# Side-chain replacements in a nanobody designed against nitrate reductase

The target was nitrate reductase from Cyanobacteriota, possibly a single domain of it.

Target sequence: MDFFSRTNLKADSAKVKQIKTWLTETLSLDETVTISLNQLTCHEPGCPPIETAIVIMEEAPKQYKIHKSIAEIERTDIEQLIEQ

Starting nanobody, numbered sequentially along the chain: ELQLVESGGGLVQAGGSLTVSCAASGDIGLILISGWSRQAPGKERELVAEITLFGSTLYADTVKGRFTISRDNAKNTLYLQMNSLKPEDTAMYYCAAQTLDVLDSLRDHWGQGTQVTVSG

Folding the sequences together gives this model.
Amino acid sequence: MDFFSRTNLKADSAKVKQIKTWLTETLSLDETVTISLNQLTCHEPGCPPIETAIVIMEEAPKQYKIHKSIAEIERTDIEQLIEQ
Amino acid sequence: ELQLVESGGGLVQAGGSLTVSCAASGDIGLILISGWSRQAPGKERELVAEITLFGSTLYADTVKGRFTISRDNAKNTLYLQMNSLKPEDTAMYYCAAQTLDVLDSLRDHWGQGTQVTVSG
Repeated sequence: MDFFSRTNLKADSAKVKQIKTWLTETLSLDETVTISLNQLTCHEPGCPPIETAIVIMEEAPKQYKIHKSIAEIERTDIEQLIEQ
Repeated sequence: ELQLVESGGGLVQAGGSLTVSCAASGDIGLILISGWSRQAPGKERELVAEITLFGSTLYADTVKGRFTISRDNAKNTLYLQMNSLKPEDTAMYYCAAQTLDVLDSLRDHWGQGTQVTVSG
């Protein structure tokens, strides 16, 4: 049985690479750091239906949420993560 | 390999409470969603409760207001507090997790289950 929040929405691999590049530049990450992107269904009222989980796999993993699908994420969304 | 081991099941009277636990061990990786499902004899397995990486919780309609899922990240342990138990809550309760590996591959994991029996 699938979880309520699970989605199998596939993302374009070129877009994923682009977002990872934006993250590496914006957060000044070492290029050996693993970045994982995954989409979840948001069930909260007023929430856009898809959100993206960004996990930066350093010694203490860091996680970010963007209330957009991977296809919808723009560089400005990534740049705004610094202000969090 | 991620291992999930449930505990805390048992016999409880209707109207009573019980907490079941799920300990995660081994190569845990990143857990995106974890939760509880249950299977009663002769029925299909159904999702009961889940908690996401961000702490959002969701419940099946049949348990809303009675069950609470929670997580202790320091102990890598997932909990299900079950209150106001009814005989229809009798089932094998399974811990489950969806993980993401370093290649961005989603993997599903299940425990062996713990039996909850509600009498009366």

Every structure and every effect on binding described here was computed, not measured in an experiment.

## 1. Asp104Asn + Leu106Val

Asp104Asn + Leu106Val, both in CDR3, was expected to leave affinity about the same, so the starting design remained the template, the best design so far. Asp104 had formed a salt bridge with target Lys20, whereas the neutral asparagine hydrogen-bonded to the backbone of target Leu37. One polar contact may have compensated for the other. Position 106 only grazed the target with either side chain.

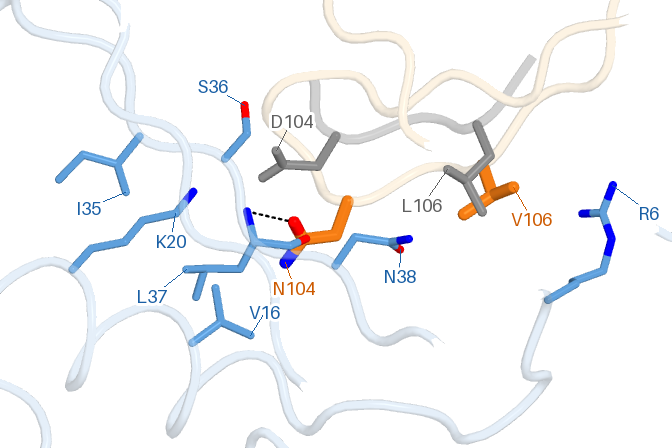
Asp104Asn + Leu106Val, with old side chains in gray, new ones in orange, and target residues including Lys20, Leu37 and Asn38 in blue. Only one of the repeated predictions is pictured each time, with dashes for its possible hydrogen bonds; the text counts only contacts that most of the models share.

## 2. Leu58Tyr + Arg107Tyr

Leu58Tyr + Arg107Tyr was far inferior by the score and was dropped. In the template, Leu58 of CDR2 rested against target Phe4 and His43, while Arg107 of CDR3 had no consistent partner. The variant could not be placed reliably on the target, so its contacts were unknown. Tyrosine may have been too bulky at 58, but neither replacement was tested alone.

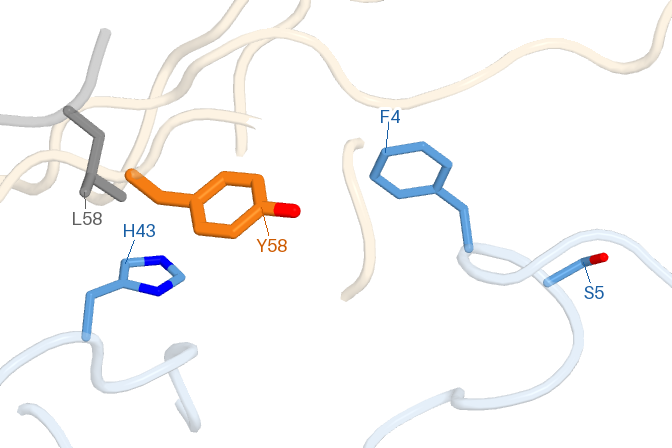
Leu58Tyr beside target Phe4, Ser5 and His43.

## 3. Gln98Leu + Leu100Val + Asp108Glu

The CDR3 variant Gln98Leu + Leu100Val + Asp108Glu was expected to enhance affinity greatly, and it became the template. Leu98 lay against target Phe3 and Arg6, as glutamine had. Position 100 traded the target's polar Ser36 and Asn38 for Met57, a more natural partner for a hydrophobic side chain.

Glu108 kept the salt bridge to target Arg6 without aspartate's close approach to the negative charge of target Asp2. Binder Val102 also gained a backbone hydrogen bond to target Thr34. Less repulsion and a better seated loop could both have contributed.

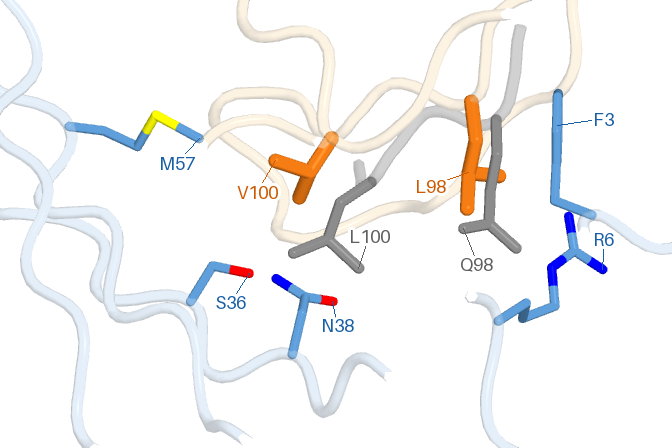
Leu100Val and Gln98Leu with target Phe3, Arg6, Ser36, Asn38 and Met57.

## 4. Phe54Ile + Leu98Phe

Phe54Ile + Leu98Phe was expected to hurt badly, and the template stood. The Phe54 ring in CDR2 had covered Ala53, Tyr64 and Lys65 on the target's strands. Isoleucine kept Lys65 but lost the others, meeting the target's charged Glu51 instead. Position 98 retained target Phe3 and Arg6, so the contacts pointed to the missing ring at 54 as the likelier cause.

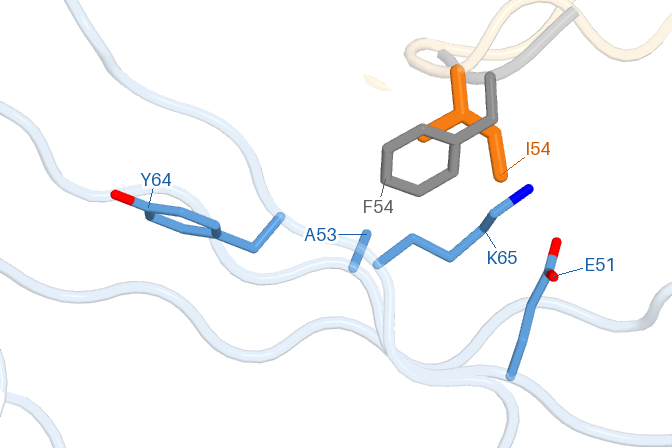
Phe54Ile with target Glu51, Ala53, Tyr64 and Lys65.

## 5. Leu98Phe

On its own, Leu98Phe was about level with the template by the score and was not kept. The ring met the same target residues as leucine, Phe3 and Arg6, and binder Ala96 picked up target Met1. Since position 98 tolerated phenylalanine, the previous variant's large loss most likely came from Phe54Ile.

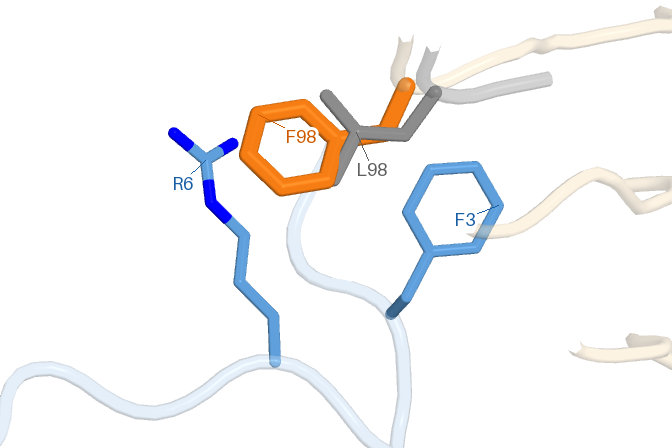
Leu98Phe next to target Phe3 and Arg6.

## 6. Leu30Tyr + Glu50Leu

Leu30Tyr + Glu50Leu was expected to reduce affinity and was set aside. In CDR1, Tyr30 preserved the contact with target Val55 and added Pro61. In CDR2, Glu50 had lain along target Phe3, Phe4 and Ser5, hydrogen-bonding to the backbone of Phe4 and Ser5 and to the Ser5 side chain.

Leucine, whose side chain cannot form such bonds, only brushed this loop, and binder Ile33 shifted from target Phe3, Ser5 and Arg6 to Phe4. Losing the polar anchor plausibly outweighed anything gained at 30.

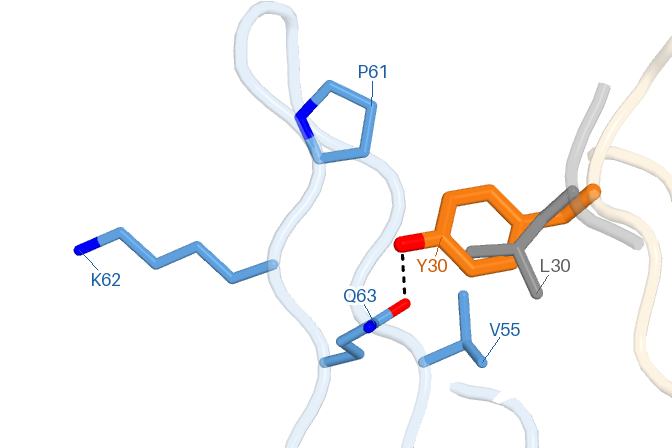
Leu30Tyr with target Val55, Pro61, Lys62 and Gln63.

## 7. Phe54Val + Leu58Ser + Val100Asn

By the score, Phe54Val + Leu58Ser + Val100Asn was inferior, leaving the template unchanged. Val54 held target Ala53 and Lys65 but lost Tyr64, while Ser58 still met target Phe4 and His43. Asn100 exchanged nonpolar contact with target Met57 for a hydrogen bond to Asn38.

Nearby, binder Val102 and Asp104 lost their polar links to target Thr34, Lys20 and Ser36. New CDR2 contacts with target Leu40, Val55 and Glu51 apparently did not make up the difference, though no single replacement could be blamed.

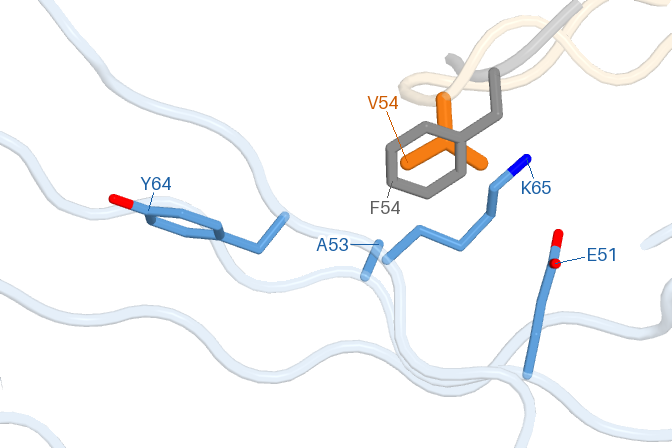
Phe54Val among target Glu51, Ala53, Tyr64 and Lys65.

## 8. Ala96Phe

Ala96Phe was expected neither to help nor to hurt, and it was not adopted. Both side chains at this CDR3 position touched target Phe3, but with the larger one, binder Ile33 lost its own contact with Phe3. The new ring may simply have taken over surface that was already covered.

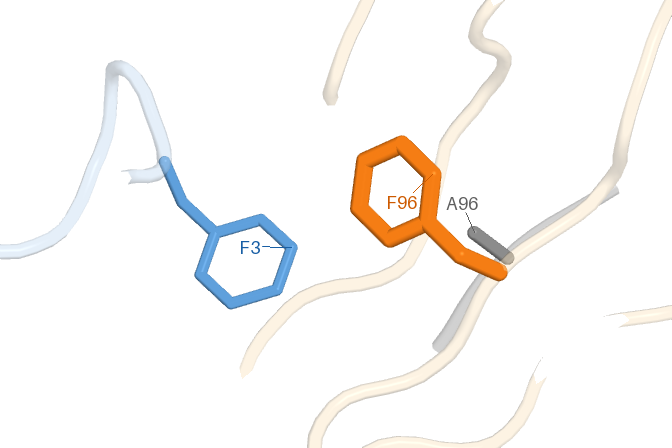
Ala96Phe beside target Phe3.

## 9. Leu98Gln

Leu98Gln, a return to the starting residue, left predicted affinity essentially unchanged, and the template kept leucine. Glutamine held target Phe3 but not Arg6. Binder Ile33 also let go of Arg6, and Ala96 moved from target Phe3 to Met1. This tolerance suggested that the gain in variant 3 came mainly from Leu100Val, Asp108Glu or both.

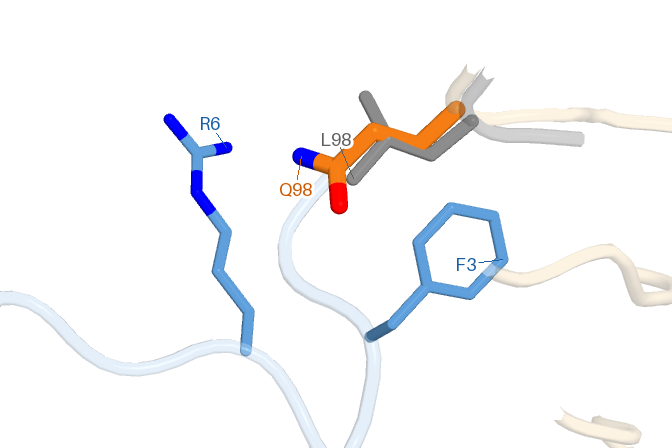
Leu98Gln with target Phe3 and Arg6.

## 10. Leu58Asp + Asp104Leu

Leu58Asp + Asp104Leu was expected to reduce affinity sharply and was discarded. Asp58 stayed against target His43 and hydrogen-bonded to it, but lost Phe4. Leu104 lay against target Thr34 and Ser36, giving up the Lys20 salt bridge and the Ser36 hydrogen bond. Contacts around target Phe3 and Phe4 also rearranged.

Both replacements looked chemically mismatched: one put a charge where leucine had met an aromatic ring, and the other put hydrocarbon among polar partners.

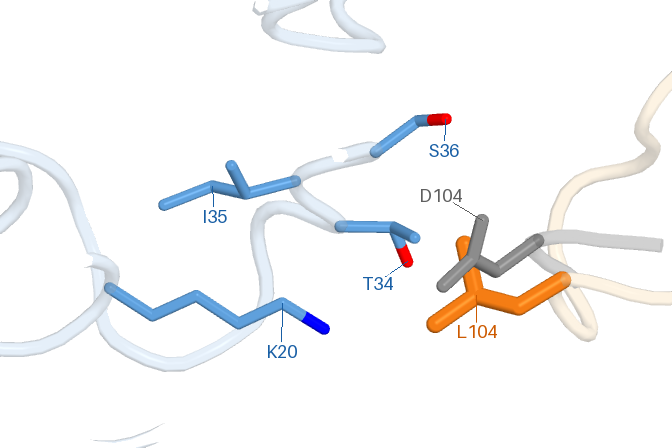
Asp104Leu with target Lys20, Thr34, Ile35 and Ser36.

## 11. Phe54Asn

The single replacement Phe54Asn was far inferior by the score and was not carried forward. Asparagine hydrogen-bonded to target Glu51 and still touched Lys65, but no longer covered Ala53 or Tyr64. A small polar group seemed a poor substitute for a broad ring on these strands, in keeping with the isoleucine and valine variants, which also lost Tyr64.

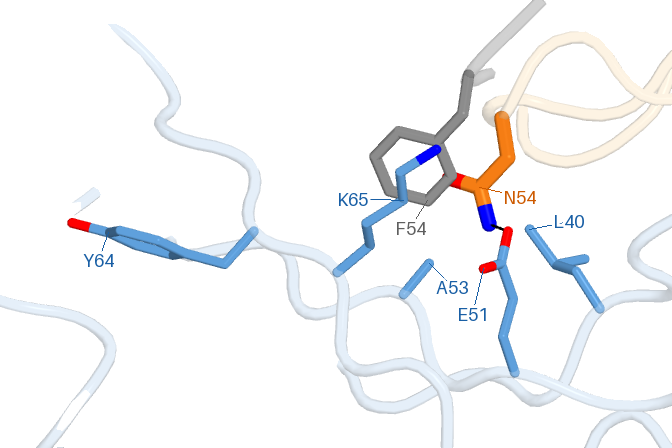
Phe54Asn with target Leu40, Glu51, Ala53, Tyr64 and Lys65.

## 12. Leu32Val + Ser34Tyr + Tyr59Lys

Leu32Val + Ser34Tyr + Tyr59Lys was expected to hurt a great deal, so the template stayed. Leu32 in CDR1 had leaned on target Asn38, whereas the shorter valine only skimmed Leu40, Ala53 and Val55. Binder positions 34 and 59 had marginal contact with target Phe3 and Phe4, respectively, both before and after.

Elsewhere, binder Leu30 slid from target Val55 to Met57, and binder Val100 from Met57 to Ser36. The loops may have been reseated, but the contacts did not show which replacement was responsible.

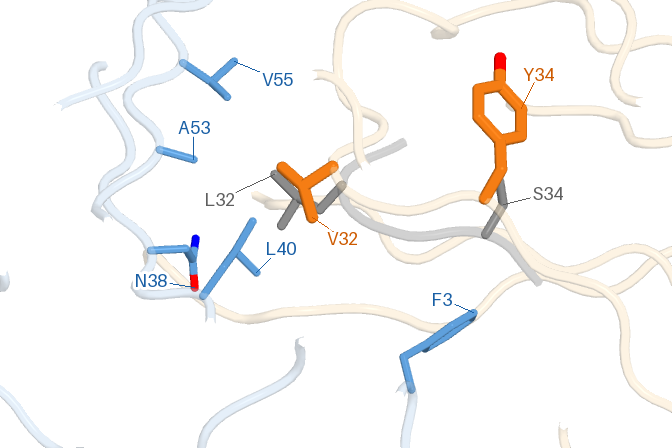
Leu32Val and Ser34Tyr with target Phe3, Asn38, Leu40, Ala53 and Val55.

## 13. Thr52Tyr

Thr52Tyr was expected to reduce affinity greatly and was rejected. The small CDR2 threonine had made only glancing contact with target Ser5 and Leu40, while tyrosine pressed against Leu40, Thr41 and His43. However, binder Ile33 lost target Ser5 and Arg6, and framework Leu47 lost target Phe4. Although other binder residues gained contacts with Phe3 and Phe4, the bulky ring probably pushed the target's N-terminal loop out of a better fit.

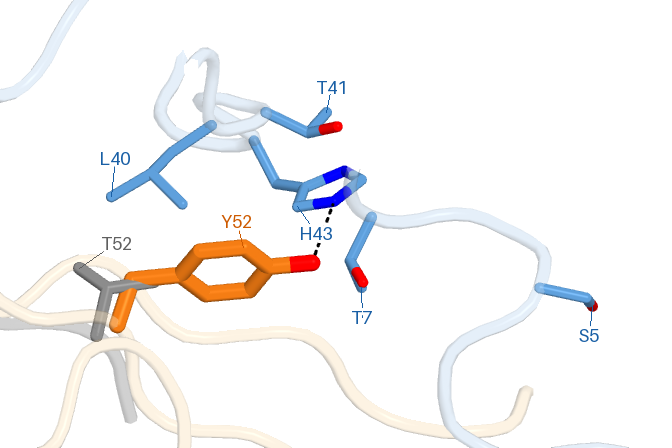
Thr52Tyr near target Ser5, Leu40, Thr41 and His43.

## 14. Ser56Phe + Asp101Asn

Ser56Phe + Asp101Asn was superior by the score and became the template. Ser56 in CDR2 had touched target Glu44, and phenylalanine extended that contact to His43. Binder Phe54 also gained target Gln63. In CDR3, position 101 remained on the fringe, near target Met57 and now Thr34.

Wider coverage of the His43 loop was the most visible explanation, although removing the charge at 101 could also have helped.

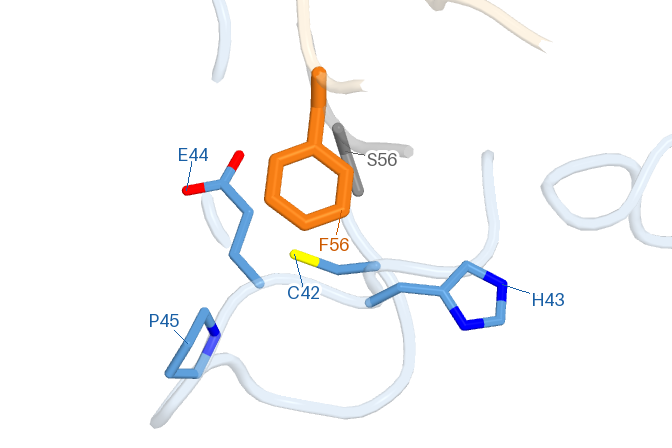
Ser56Phe beside target Cys42, His43, Glu44 and Pro45.

## 15. Leu32Asn + Glu50Leu + Phe54Ile

Leu32Asn + Glu50Leu + Phe54Ile was expected to hurt severely and was dropped. In the template, Leu32 met target Asn38, Glu50 hydrogen-bonded to target Phe4 and Ser5, and Phe54 spanned target Ala53, Gln63, Tyr64 and Lys65. No dependable arrangement emerged for the variant complex. Glu50Leu and Phe54Ile had each appeared in an inferior variant, so weakening both sites together was a plausible cause.

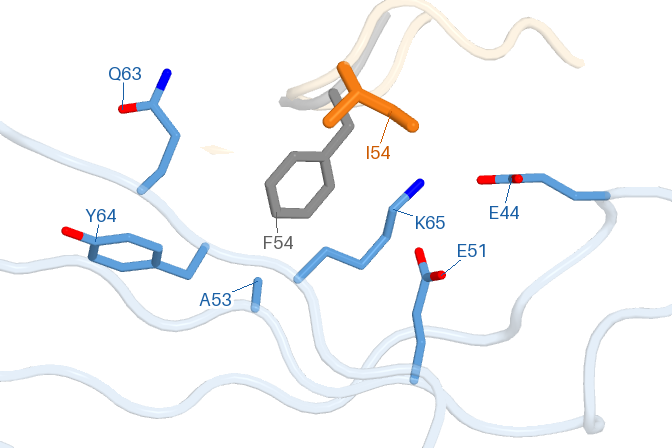
Phe54Ile, laid onto the template's pose, with target residues including Ala53, Gln63, Tyr64 and Lys65.

## 16. Leu30Val

Leu30Val was expected to enhance affinity and was kept. Valine retained leucine's contact with target Val55 and added Pro61. Binder Leu47 and Ala96 also gained target Met1, and binder Val100 gained target Ser36. The compact side chain may have let the nanobody settle more snugly. Tyrosine had reached Pro61 too, but its effect could not be separated from that of Glu50Leu.

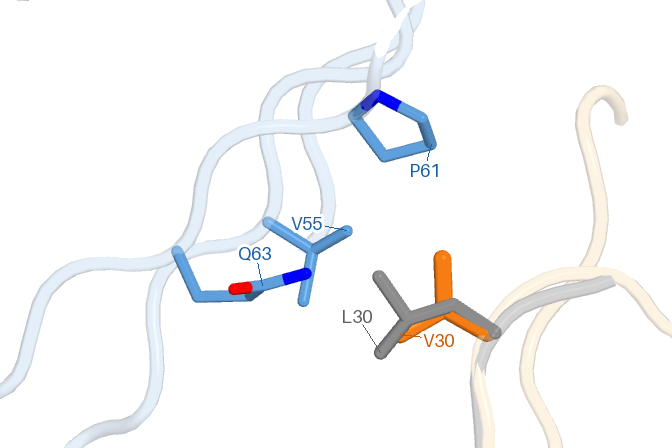
Leu30Val with target Val55, Pro61 and Gln63.

## The best design

Variant 16 was the best of the series and far superior to the start by the score, with a confidently predicted interface. It carried Leu30Val + Ser56Phe + Gln98Leu + Leu100Val + Asp101Asn + Asp108Glu.

Final sequence: ELQLVESGGGLVQAGGSLTVSCAASGDIGVILISGWSRQAPGKERELVAEITLFGFTLYADTVKGRFTISRDNAKNTLYLQMNSLKPEDTAMYYCAALTVNVLDSLREHWGQGTQVTVSG

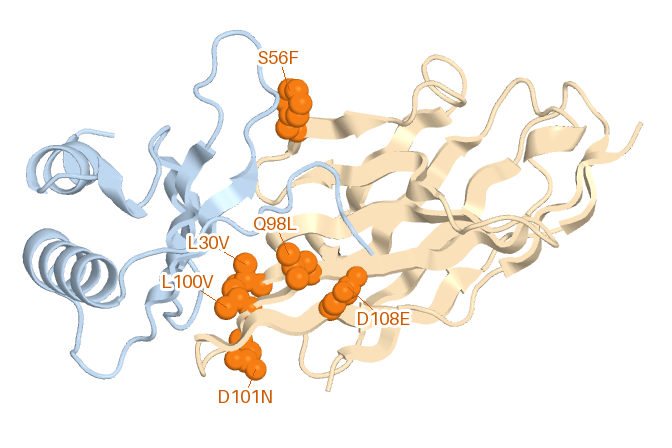
The whole final complex, with the target in pale blue, the binder in pale orange and side chains that differ from the start as orange spheres.

## What this target wants from a binder

The predictions favored a close fit around the target's N-terminal loop, Met1 to Arg6. Binder Ile33, Leu47, Leu58 and Ala96 supplied nonpolar surface for target Phe3 and Phe4, while Glu50 hydrogen-bonded to the loop's backbone. Binder Glu108 paired with target Arg6 and stayed clear of Asp2. Positions 96 and 98 were permissive, and extra bulk there brought no predicted gain.

On the target's strands, the clearest preferences were for an aromatic ring at binder position 54 and a compact valine at 30. With less certainty, because they changed alongside other positions, the predictions favored binder Phe56 against target His43 and Glu44, Val100 against target Met57, and Leu32 against target Asn38. Position 104 appeared to suit a polar side chain, though not necessarily a charged one.

The predictions argued against smaller side chains at 54 and a bulky ring at 52. Variants with leucine at 50 or 104, or without leucine at 32 or 58, also fared poorly, always in combination with other replacements. New contacts tended to help only when the existing hold on the target's N-terminal loop and strands survived.